# Nanobody variants against tubulin-specific chaperone A

The target is tubulin-specific chaperone A from seed plants: MEGIMATIRNLKIKTSTCKRIIKEFHSYEKEVEREAAKTADMKEKGADPYDLKQQENVLAESRMMIPDCRKRLEASLADLKGTLAELEESNQKEGPEIEDARSTTAEVDNFFQTTEG

The starting nanobody, numbered sequentially like the target, is: DVQLVESGGGLVQPGGSLRLSCAASGRTDGTYTMGWFRQAPGKEREFIGAIYWSFGFTYYALSEKGRFTISRDNSKNTLYLQMNSLRPEDTAVYYCAAGLPRFYSAEEADYWGQGTLVTVSS

In silico complex, binder last:
């Protein structure tokens, strides 16, 4: 009982972690779009060279967040799947936490397939 | 989630310097932007600058003219604002903020400290 409840609590945490990293990824995607558009506009309008340099650095930095999020999501998904497998071996196959974790796993798997992982 | 506590404010004479600190707690291993705003009486919160925590990249408001420097100490989860050549118009409550992703305005930041008062008076 106590061990199964602790594992379910861990499952909830790992599910939340995956959901948070997905939100982070989409936030950085939006940041990259915004900063790329701003950079293009500054180039078109002949912005001051020092201001453009700073903006180009900002864009490059934003782009670096994408692969960082993917690495973190891969690790978190593997951890979530491991915890799900542990519960399945203990014949814990139903419940809202398990359903949420399975839904999240499917979402992350689809995310990797559509974003060329 | 994230809790932010500013310190280091106080009374300083024009031309003086002051270093503000912002201690962060409750952070997980995430990529966060942390930065500084200030609010003078009767005015909106004004962006000063920020740092991408994980990589240490800093950026500043375009109006900032290099009197202020943002830095961090990763081991202490602490953000700093070094303010030099202070003027009476720098009198304000200074706020630490955190967000995801990069922010340039108060509406974009997710977490706030309670602020620390800086008074620059001759």
């Amino acid at each position: 009982m106590e061990g199964i409840m602790a594992t379910i609590r861990n499952l909830k945490i790992k599910t939340s972690t995956c959901k948070r990293i997905i939100k982070e990824f989409h936030s950085y995607e939006k940041e990259v779009e915004r900063e790329a558009a701003k950079t293009a506009d500054m180039k078109e309008k002949g912005a001051d060279p020092y201001d453009l340099k700073q903006q180009e650095n900002v864009l490059a930095e934003s782009r670096m967040m994408i692969p960082d999020c993917r690495k973190r999501l891969e690790a978190s998904l593997a951890d979530l799947k491991g915890t799900l497998a542990e519960l399945e071996e203990s014949n814990q196959k139903e419940g809202p936490e398990i359903e949420d974790a399975r839904s999240t796993t499917a979402e992350v798997d689809n995310f990797f397939q559509t974003t060329e992982g | 989630d994230v809790q932010l506590v500013e310190s280091g404010g106080g009374l300083v004479q024009p031309g003086g310097s002051l270093r503000l600190s912002c201690a962060a707690s409750g952070r997980t291993d995430g990529t966060y932007t942390m930065g500084w705003f200030r609010q003078a009486p009767g005015k909106e919160r004004e962006f000063i600058g920020a740092i991408y925590w994980s990589f240490g990249f800093t950026y500043y408001a375009l109006s900032e003219k290099g009197r202020f420097t943002i830095s961090r100490d990763n081991s202490k989860n602490t953000l700093y604002l070094q303010m030099n050549s202070l003027r009476p118009e720098d009198t304000a409550v200074y706020y630490c903020a955190a967000g995801l992703p990069r922010f340039y305005s108060a509406e974009e930041a997710d977490y706030w400290g309670q602020g620390t008062l800086v008074t620059v008076s001759s």

All structures and binding effects here are predicted by computation, not measured in a laboratory.

## 1. Tyr32Ser/Tyr52Arg

In the starting binder, Tyr32 only grazes target Tyr28, while Tyr52 rests against target Tyr28 and Met65 and hydrogen-bonds to Glu31. Is Tyr32Ser/Tyr52Arg a predicted gain, loss or wash?

A large gain, and this variant becomes the reference. Ser32 in CDR1 makes no lasting contact, but Arg52 in CDR2 forms salt bridges with target Glu31 and Glu61 and still touches Met65. Binder Phe57 shifts from target Met64 to Asn57 and Val58. Pairing a positive charge with two glutamates is the likely benefit, although this variant does not separate the two substitutions.

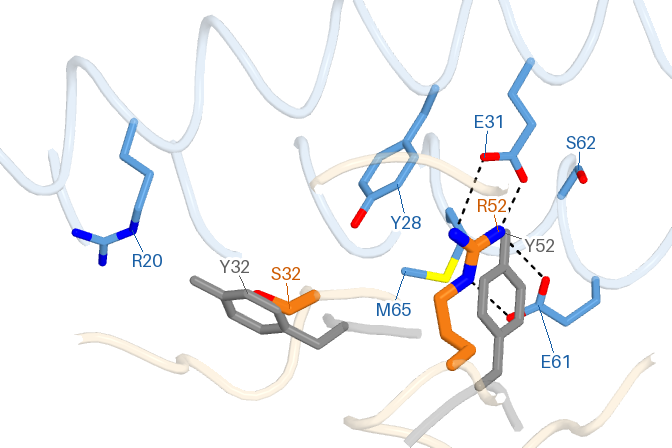
Tyr32Ser/Tyr52Arg, with old side chains in gray, new ones in orange, and target residues, including Tyr28, Glu31, Glu61 and Met65, in blue. Throughout, dashed lines are the polar contacts of just the one model drawn; a bond that most other predictions lack is treated as absent in the text.

## 2. Tyr59Ile

Binder Tyr59, in CDR2, just brushes target Val58. Is Tyr59Ile expected to enhance affinity, reduce it or be neutral?

Neutral, by prediction, so the reference keeps Tyr59. Isoleucine touches Val58 just as lightly, and so marginal a contact probably does little to distinguish a ring from a branched side chain.

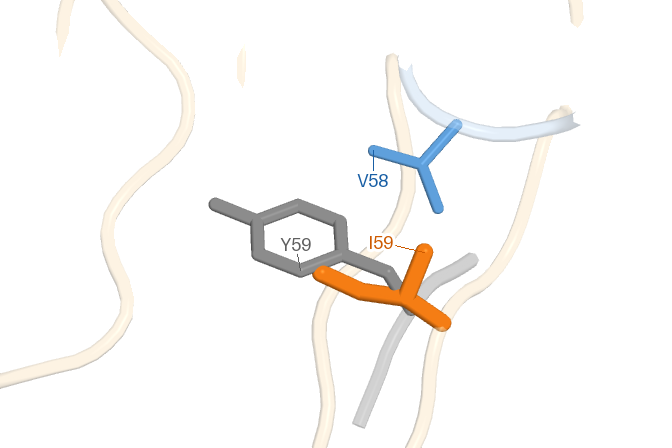
Tyr59Ile beside target Val58.

## 3. Tyr104Asp

Tyr104, in the binder's CDR3, lies against target Arg34 and Glu35 and hydrogen-bonds to the latter. If the binder carried Tyr104Asp, would its modelled binding get stronger?

No, it would weaken instead, and the reference stands. Asp104 gains a salt bridge with target Lys38 but gives up the tyrosine's contacts, and binder Arg102 loses hydrogen bonds to target Ser62 and the Val58 backbone. The new ion pair apparently cannot make up for removing a large ring and placing a negative charge near Glu35.

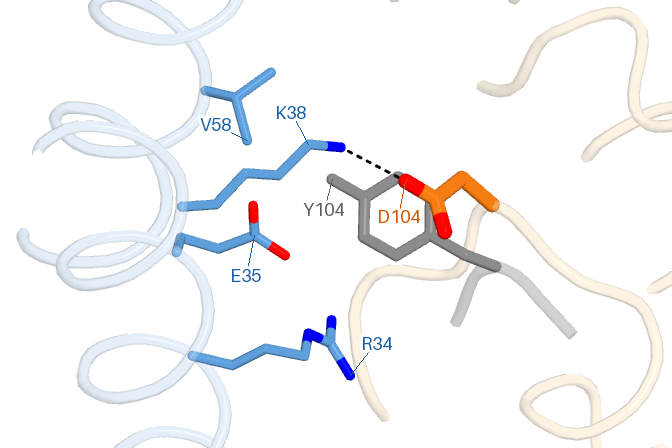
Tyr104Asp with target Arg34, Glu35, Lys38 and Val58.

## 4. Arg52Tyr/Tyr104Arg

Binder Arg52 pairs with target Glu31 and Glu61, while binder Tyr104 contacts target Arg34 and Glu35. Does Arg52Tyr/Tyr104Arg rate as positive, negative or null for predicted affinity?

Strongly negative, most likely, and neither substitution is kept. The binder cannot be placed reliably on the target, so its new contacts are unknown. Losing the Arg52 salt bridges is a plausible cause, but Arg104 may contribute too.

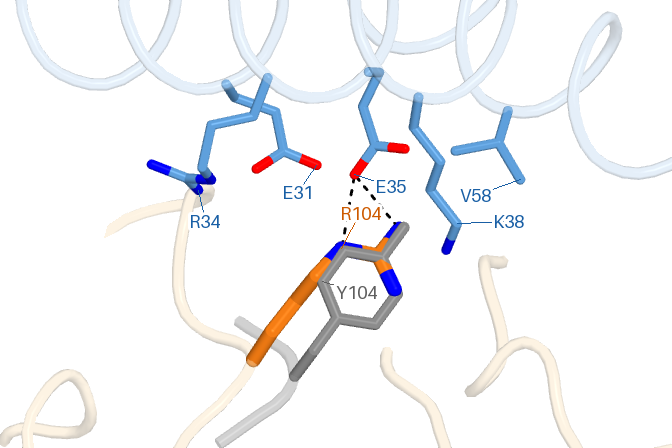
The Tyr104Arg substitution with target Glu31, Arg34, Glu35, Lys38 and Val58.

## 5. Thr31Ser

Binder Thr31, in CDR1, touches target Tyr28 and Met65 in the starting design but has no stable partner in the reference. After Thr31Ser, how well is the nanobody expected to bind?

Probably about as well as before, and Thr31 stays. Serine also makes no persistent contact, which suggests that the deleted methyl group does little at this interface.

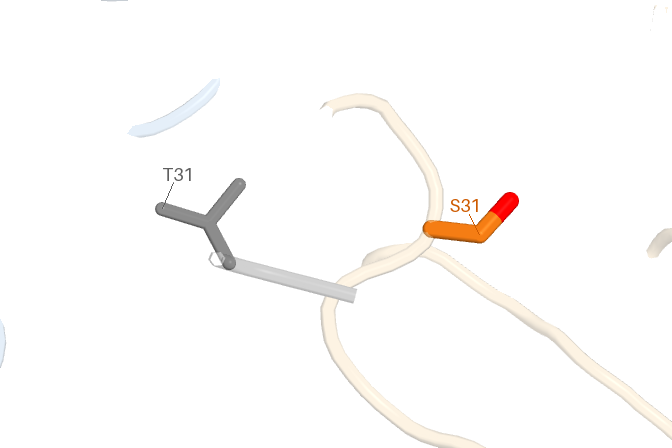
Thr31Ser, with the old binder laid onto the new pose and no target residue close enough to draw.

## 6. Arg102Pro/Tyr104Phe

Binder Arg102, in CDR3, forms salt bridges with target Glu31, Glu35 and Glu61, and hydrogen-bonds through both backbone and side chain. Binder Tyr104 hydrogen-bonds to target Glu35. Does Arg102Pro/Tyr104Phe sacrifice computed binding strength?

Yes, a great deal, so the reference is unchanged. Pro102 sits against target Lys30, Glu31 and Arg34, and Phe104 against target Glu35, but neither keeps its polar bonds. Proline lacks a charge and a backbone NH, while phenylalanine lacks the hydroxyl, so either substitution could contribute.

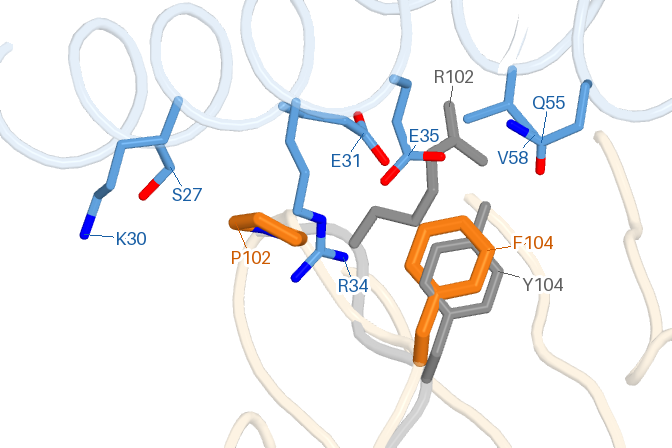
Arg102Pro/Tyr104Phe among target residues including Lys30, Glu31, Arg34 and Glu35.

## 7. Arg52Phe

Besides bridging target Glu31 and Glu61, binder Arg52 leans on target Met65. Does the prediction make Arg52Phe a gain, a loss or a wash?

A large loss, and Arg52 remains. No trustworthy arrangement of the complex emerges. A phenyl ring might suit methionine, but it cannot compensate two carboxylates, so this single substitution points to the importance of arginine's charged tip.

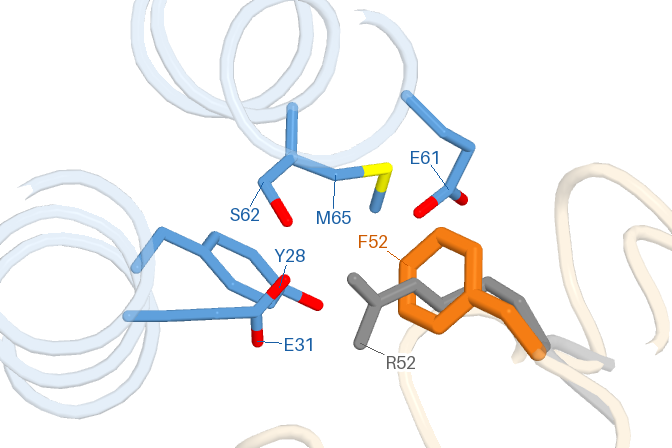
Arg52Phe laid onto the earlier design's pose, with target Tyr28, Glu31, Glu61, Ser62 and Met65.

## 8. Phe55Trp

Phe55, in the binder's CDR2, covers target Met64, Met65 and Asp68. Is Phe55Trp modelled as affinity-enhancing, affinity-reducing or affinity-neutral?

Affinity-neutral, and it is not carried forward. Tryptophan meets the same residues, while binder Leu100 loses touch with target Lys23. The flexible methionines seem to accommodate either aromatic ring without rewarding the larger one.

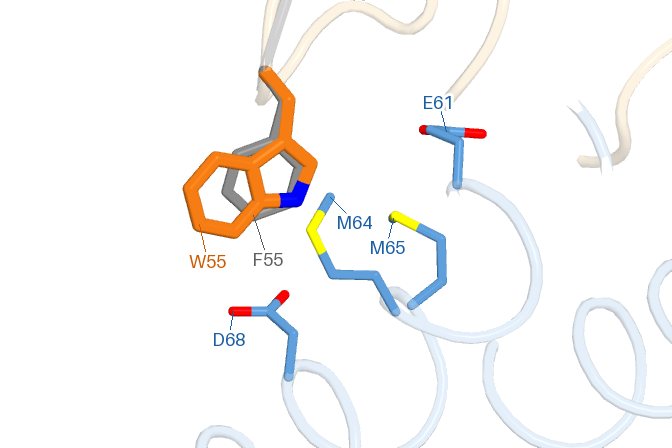
Phe55Trp with target Glu61, Met64, Met65 and Asp68.

## 9. Tyr104Trp

Binder Tyr104 lies along target Arg34 and Glu35, with a hydrogen bond to the glutamate. With Tyr104Trp, would predicted binding get stronger?

Yes, it would, and this variant becomes the reference. Trp104 preserves the hydrogen bond to Glu35 and trades contact with Arg34 for target Val58, against which binder Tyr59 now settles too. The indole probably suits this mixed surface because it offers the acid a hydrogen-bond donor and the valine a broad nonpolar face.

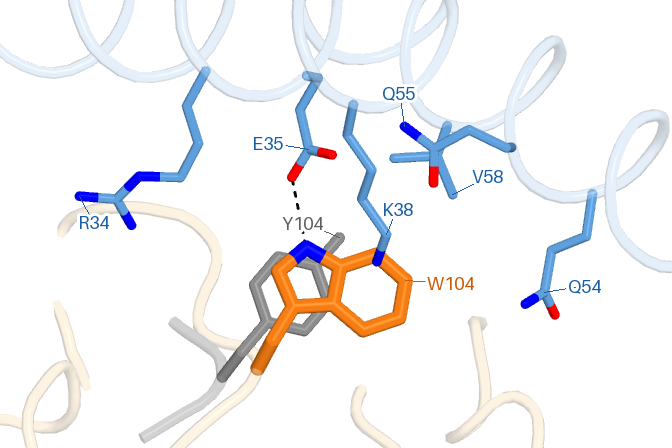
Tyr104Trp among target residues including Arg34, Glu35, Lys38 and Val58.

## 10. Arg52Asn

The long side chain of binder Arg52 reaches target Glu31, Glu61 and Met65. Is Arg52Asn positive, negative or null for computed affinity?

Very negative, most likely, so the reference holds. Asn52 touches Glu61 but forms no salt bridge, and binder Phe57 loses its contacts with target Asn57 and Val58. Polarity alone appears insufficient, as asparagine has neither the reach nor the charge of arginine.

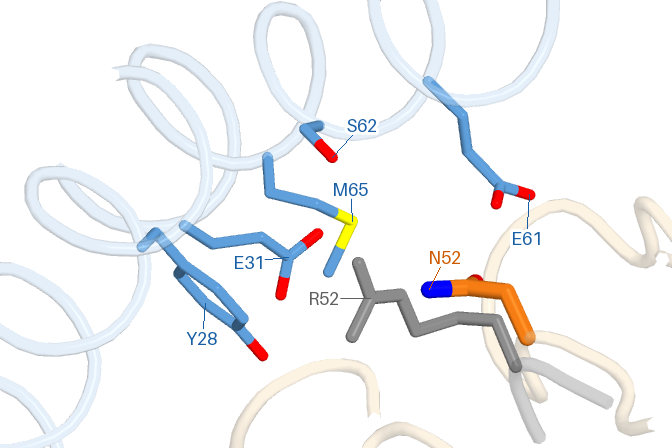
Arg52Asn with target Tyr28, Glu31, Glu61, Ser62 and Met65.

## 11. Ser54Arg

Binder Ser54, in CDR2, makes only glancing contact with target Met65. After Ser54Arg, how well is the nanobody predicted to bind?

Probably better than before, and Arg54 joins the reference. It extends to target Asp68 and Arg72, forming a salt bridge with the aspartate. That pairing and the added contact surface seem to outweigh any repulsion from the nearby positive charge of Arg72.

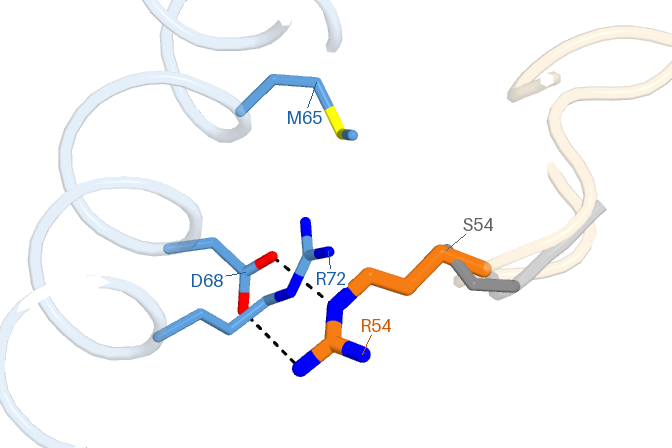
Ser54Arg with target Met65, Asp68 and Arg72.

## 12. Arg102Gln

Binder Arg102 pairs with target Glu31, Glu35 and Glu61 and hydrogen-bonds to target Ser62 and the Val58 backbone. Does Arg102Gln cost modelled binding strength?

Yes, heavily, and the reference retains arginine. Gln102 still touches Glu31 and bonds to Ser62, but the salt bridges vanish, and binder Arg52 slips off target Met65. A neutral amide can donate hydrogen bonds, yet this cluster of acids appears to need a positive partner.

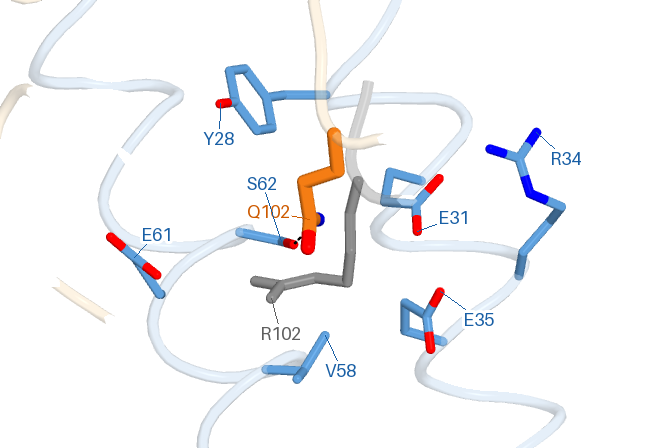
Arg102Gln among target residues including Glu31, Glu35, Val58, Glu61 and Ser62.

## 13. Trp104Thr/Glu108Asp

In the binder's CDR3, Trp104 engages target Glu35 and Val58, and Glu108 forms a salt bridge with target Arg34. Is Trp104Thr/Glu108Asp a computed gain, loss or wash?

A large loss, so neither substitution goes forward. Neither new residue holds a consistent contact with the target. Both are shorter than those they replace and probably fall short of their partners, though the share of each in the loss is unknown.

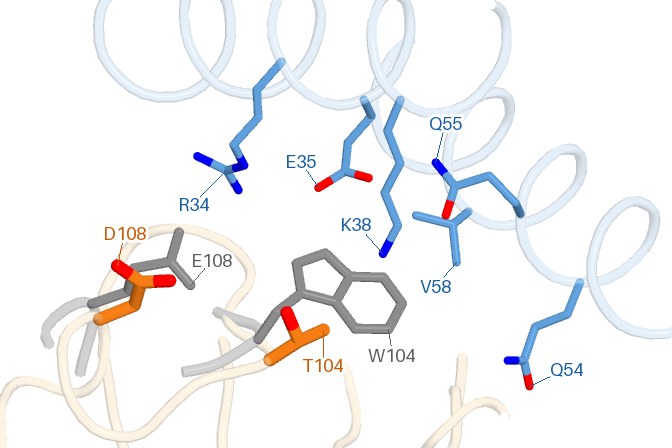
Trp104Thr/Glu108Asp with target residues including Arg34, Glu35, Lys38 and Val58.

## 14. Asp29Asn

Binder Asp29, in CDR1, sits against target Arg20, with a salt bridge and a backbone hydrogen bond. Is Asp29Asn predicted to raise affinity, lower it or leave it alone?

It leaves predicted affinity about the same, and Asp29 stays. Asn29 gives up the salt bridge but keeps the packing and the backbone bond, while binder Arg52 picks up contact with target Tyr28. This ion pair may be worth little, as is common where water competes for both charges.

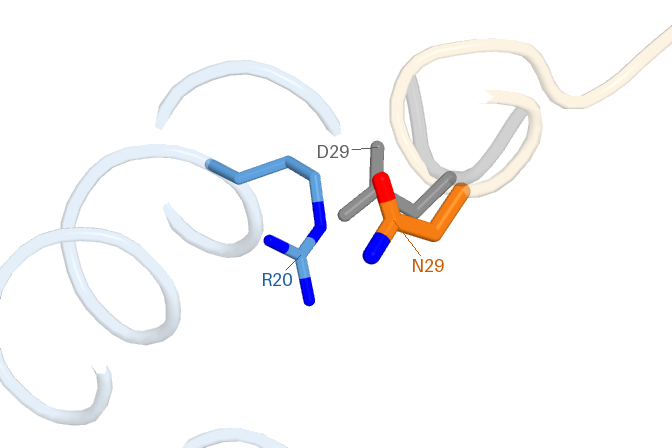
Asp29Asn beside target Arg20.

## 15. Arg52Tyr/Trp104Arg

Binder Arg52 bridges target Glu31 and Glu61, and binder Trp104 spans target Glu35 and Val58. If the binder carried Arg52Tyr/Trp104Arg, would stronger binding be expected?

No, it is predicted to weaken sharply, and the reference is kept. As in variant 4, which has the same residues at these positions, the binding geometry is too uncertain to read contacts from. Having Arg54 on the binder apparently does not rescue the pair.

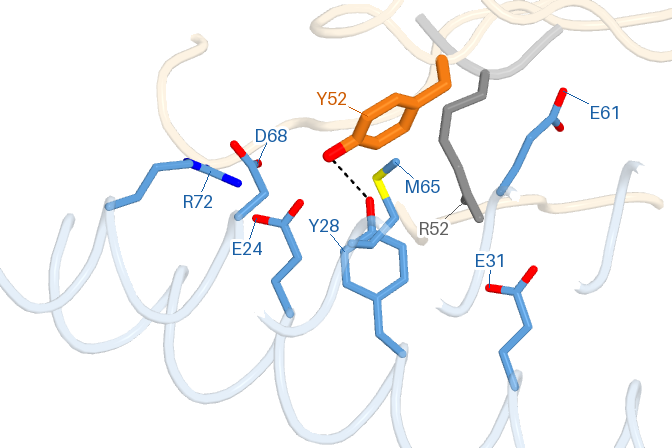
The Arg52Tyr substitution among target residues including Tyr28, Glu31, Glu61 and Met65.

## 16. Arg102Tyr

Binder Arg102 lies across target Val58 and pairs with Glu31, Glu35 and Glu61. Does Arg102Tyr rate as positive, negative or null for expected affinity?

Most likely negative by a wide margin, so Arg102 stays. Tyr102 finds no stable partner, and binder Leu100 loses target Glu24 and Ser27, although binder Arg52 gains a hydrogen bond to target Tyr28. As with glutamine, the missing charge is the likely problem, and the rigid ring may also fit poorly.

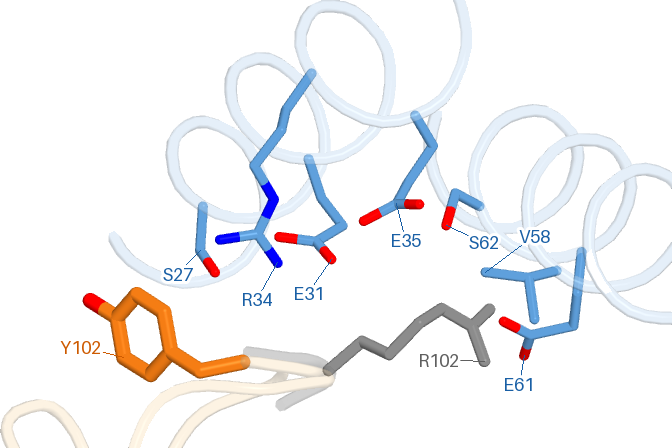
Arg102Tyr among target residues including Glu31, Glu35, Val58 and Glu61.

## What does this target want from a binder?

The best design carries Tyr32Ser/Tyr52Arg/Ser54Arg/Tyr104Trp and is predicted to bind far better than the start: DVQLVESGGGLVQPGGSLRLSCAASGRTDGTSTMGWFRQAPGKEREFIGAIRWRFGFTYYALSEKGRFTISRDNSKNTLYLQMNSLRPEDTAVYYCAAGLPRFWSAEEADYWGQGTLVTVSS

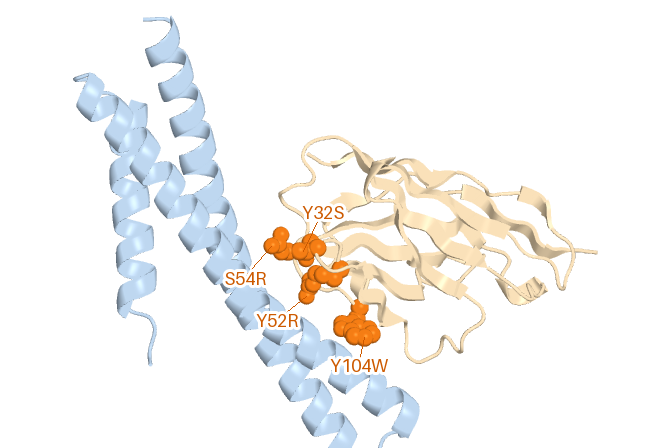
The whole final complex, with the target in pale blue, the binder in pale orange and side chains that differ from the start as orange spheres.

Above all, the predictions favor arginines at binder positions 52 and 102, facing the acidic patch that Glu31, Glu35 and Glu61 form on the target's helices. They also favor an arginine at binder position 54 to reach target Asp68. At binder position 104 they prefer a large aromatic hydrogen-bond donor for target Glu35 and Val58, with tryptophan ahead of tyrosine.

Around this core, binder position 55 accepts phenylalanine or tryptophan against the target's methionines. Binder Phe57 and Leu100 add packing and Glu108 pairs with target Arg34, but no variant isolates their value, or that of binder Ser32. The substitutions tried at binder positions 29, 31 and 59 make little difference.

The predictions argue against neutral replacements for binder Arg52 or Arg102, whether aromatic or polar, against aspartate at position 104, and against shortening the side chains at 104 and 108 together.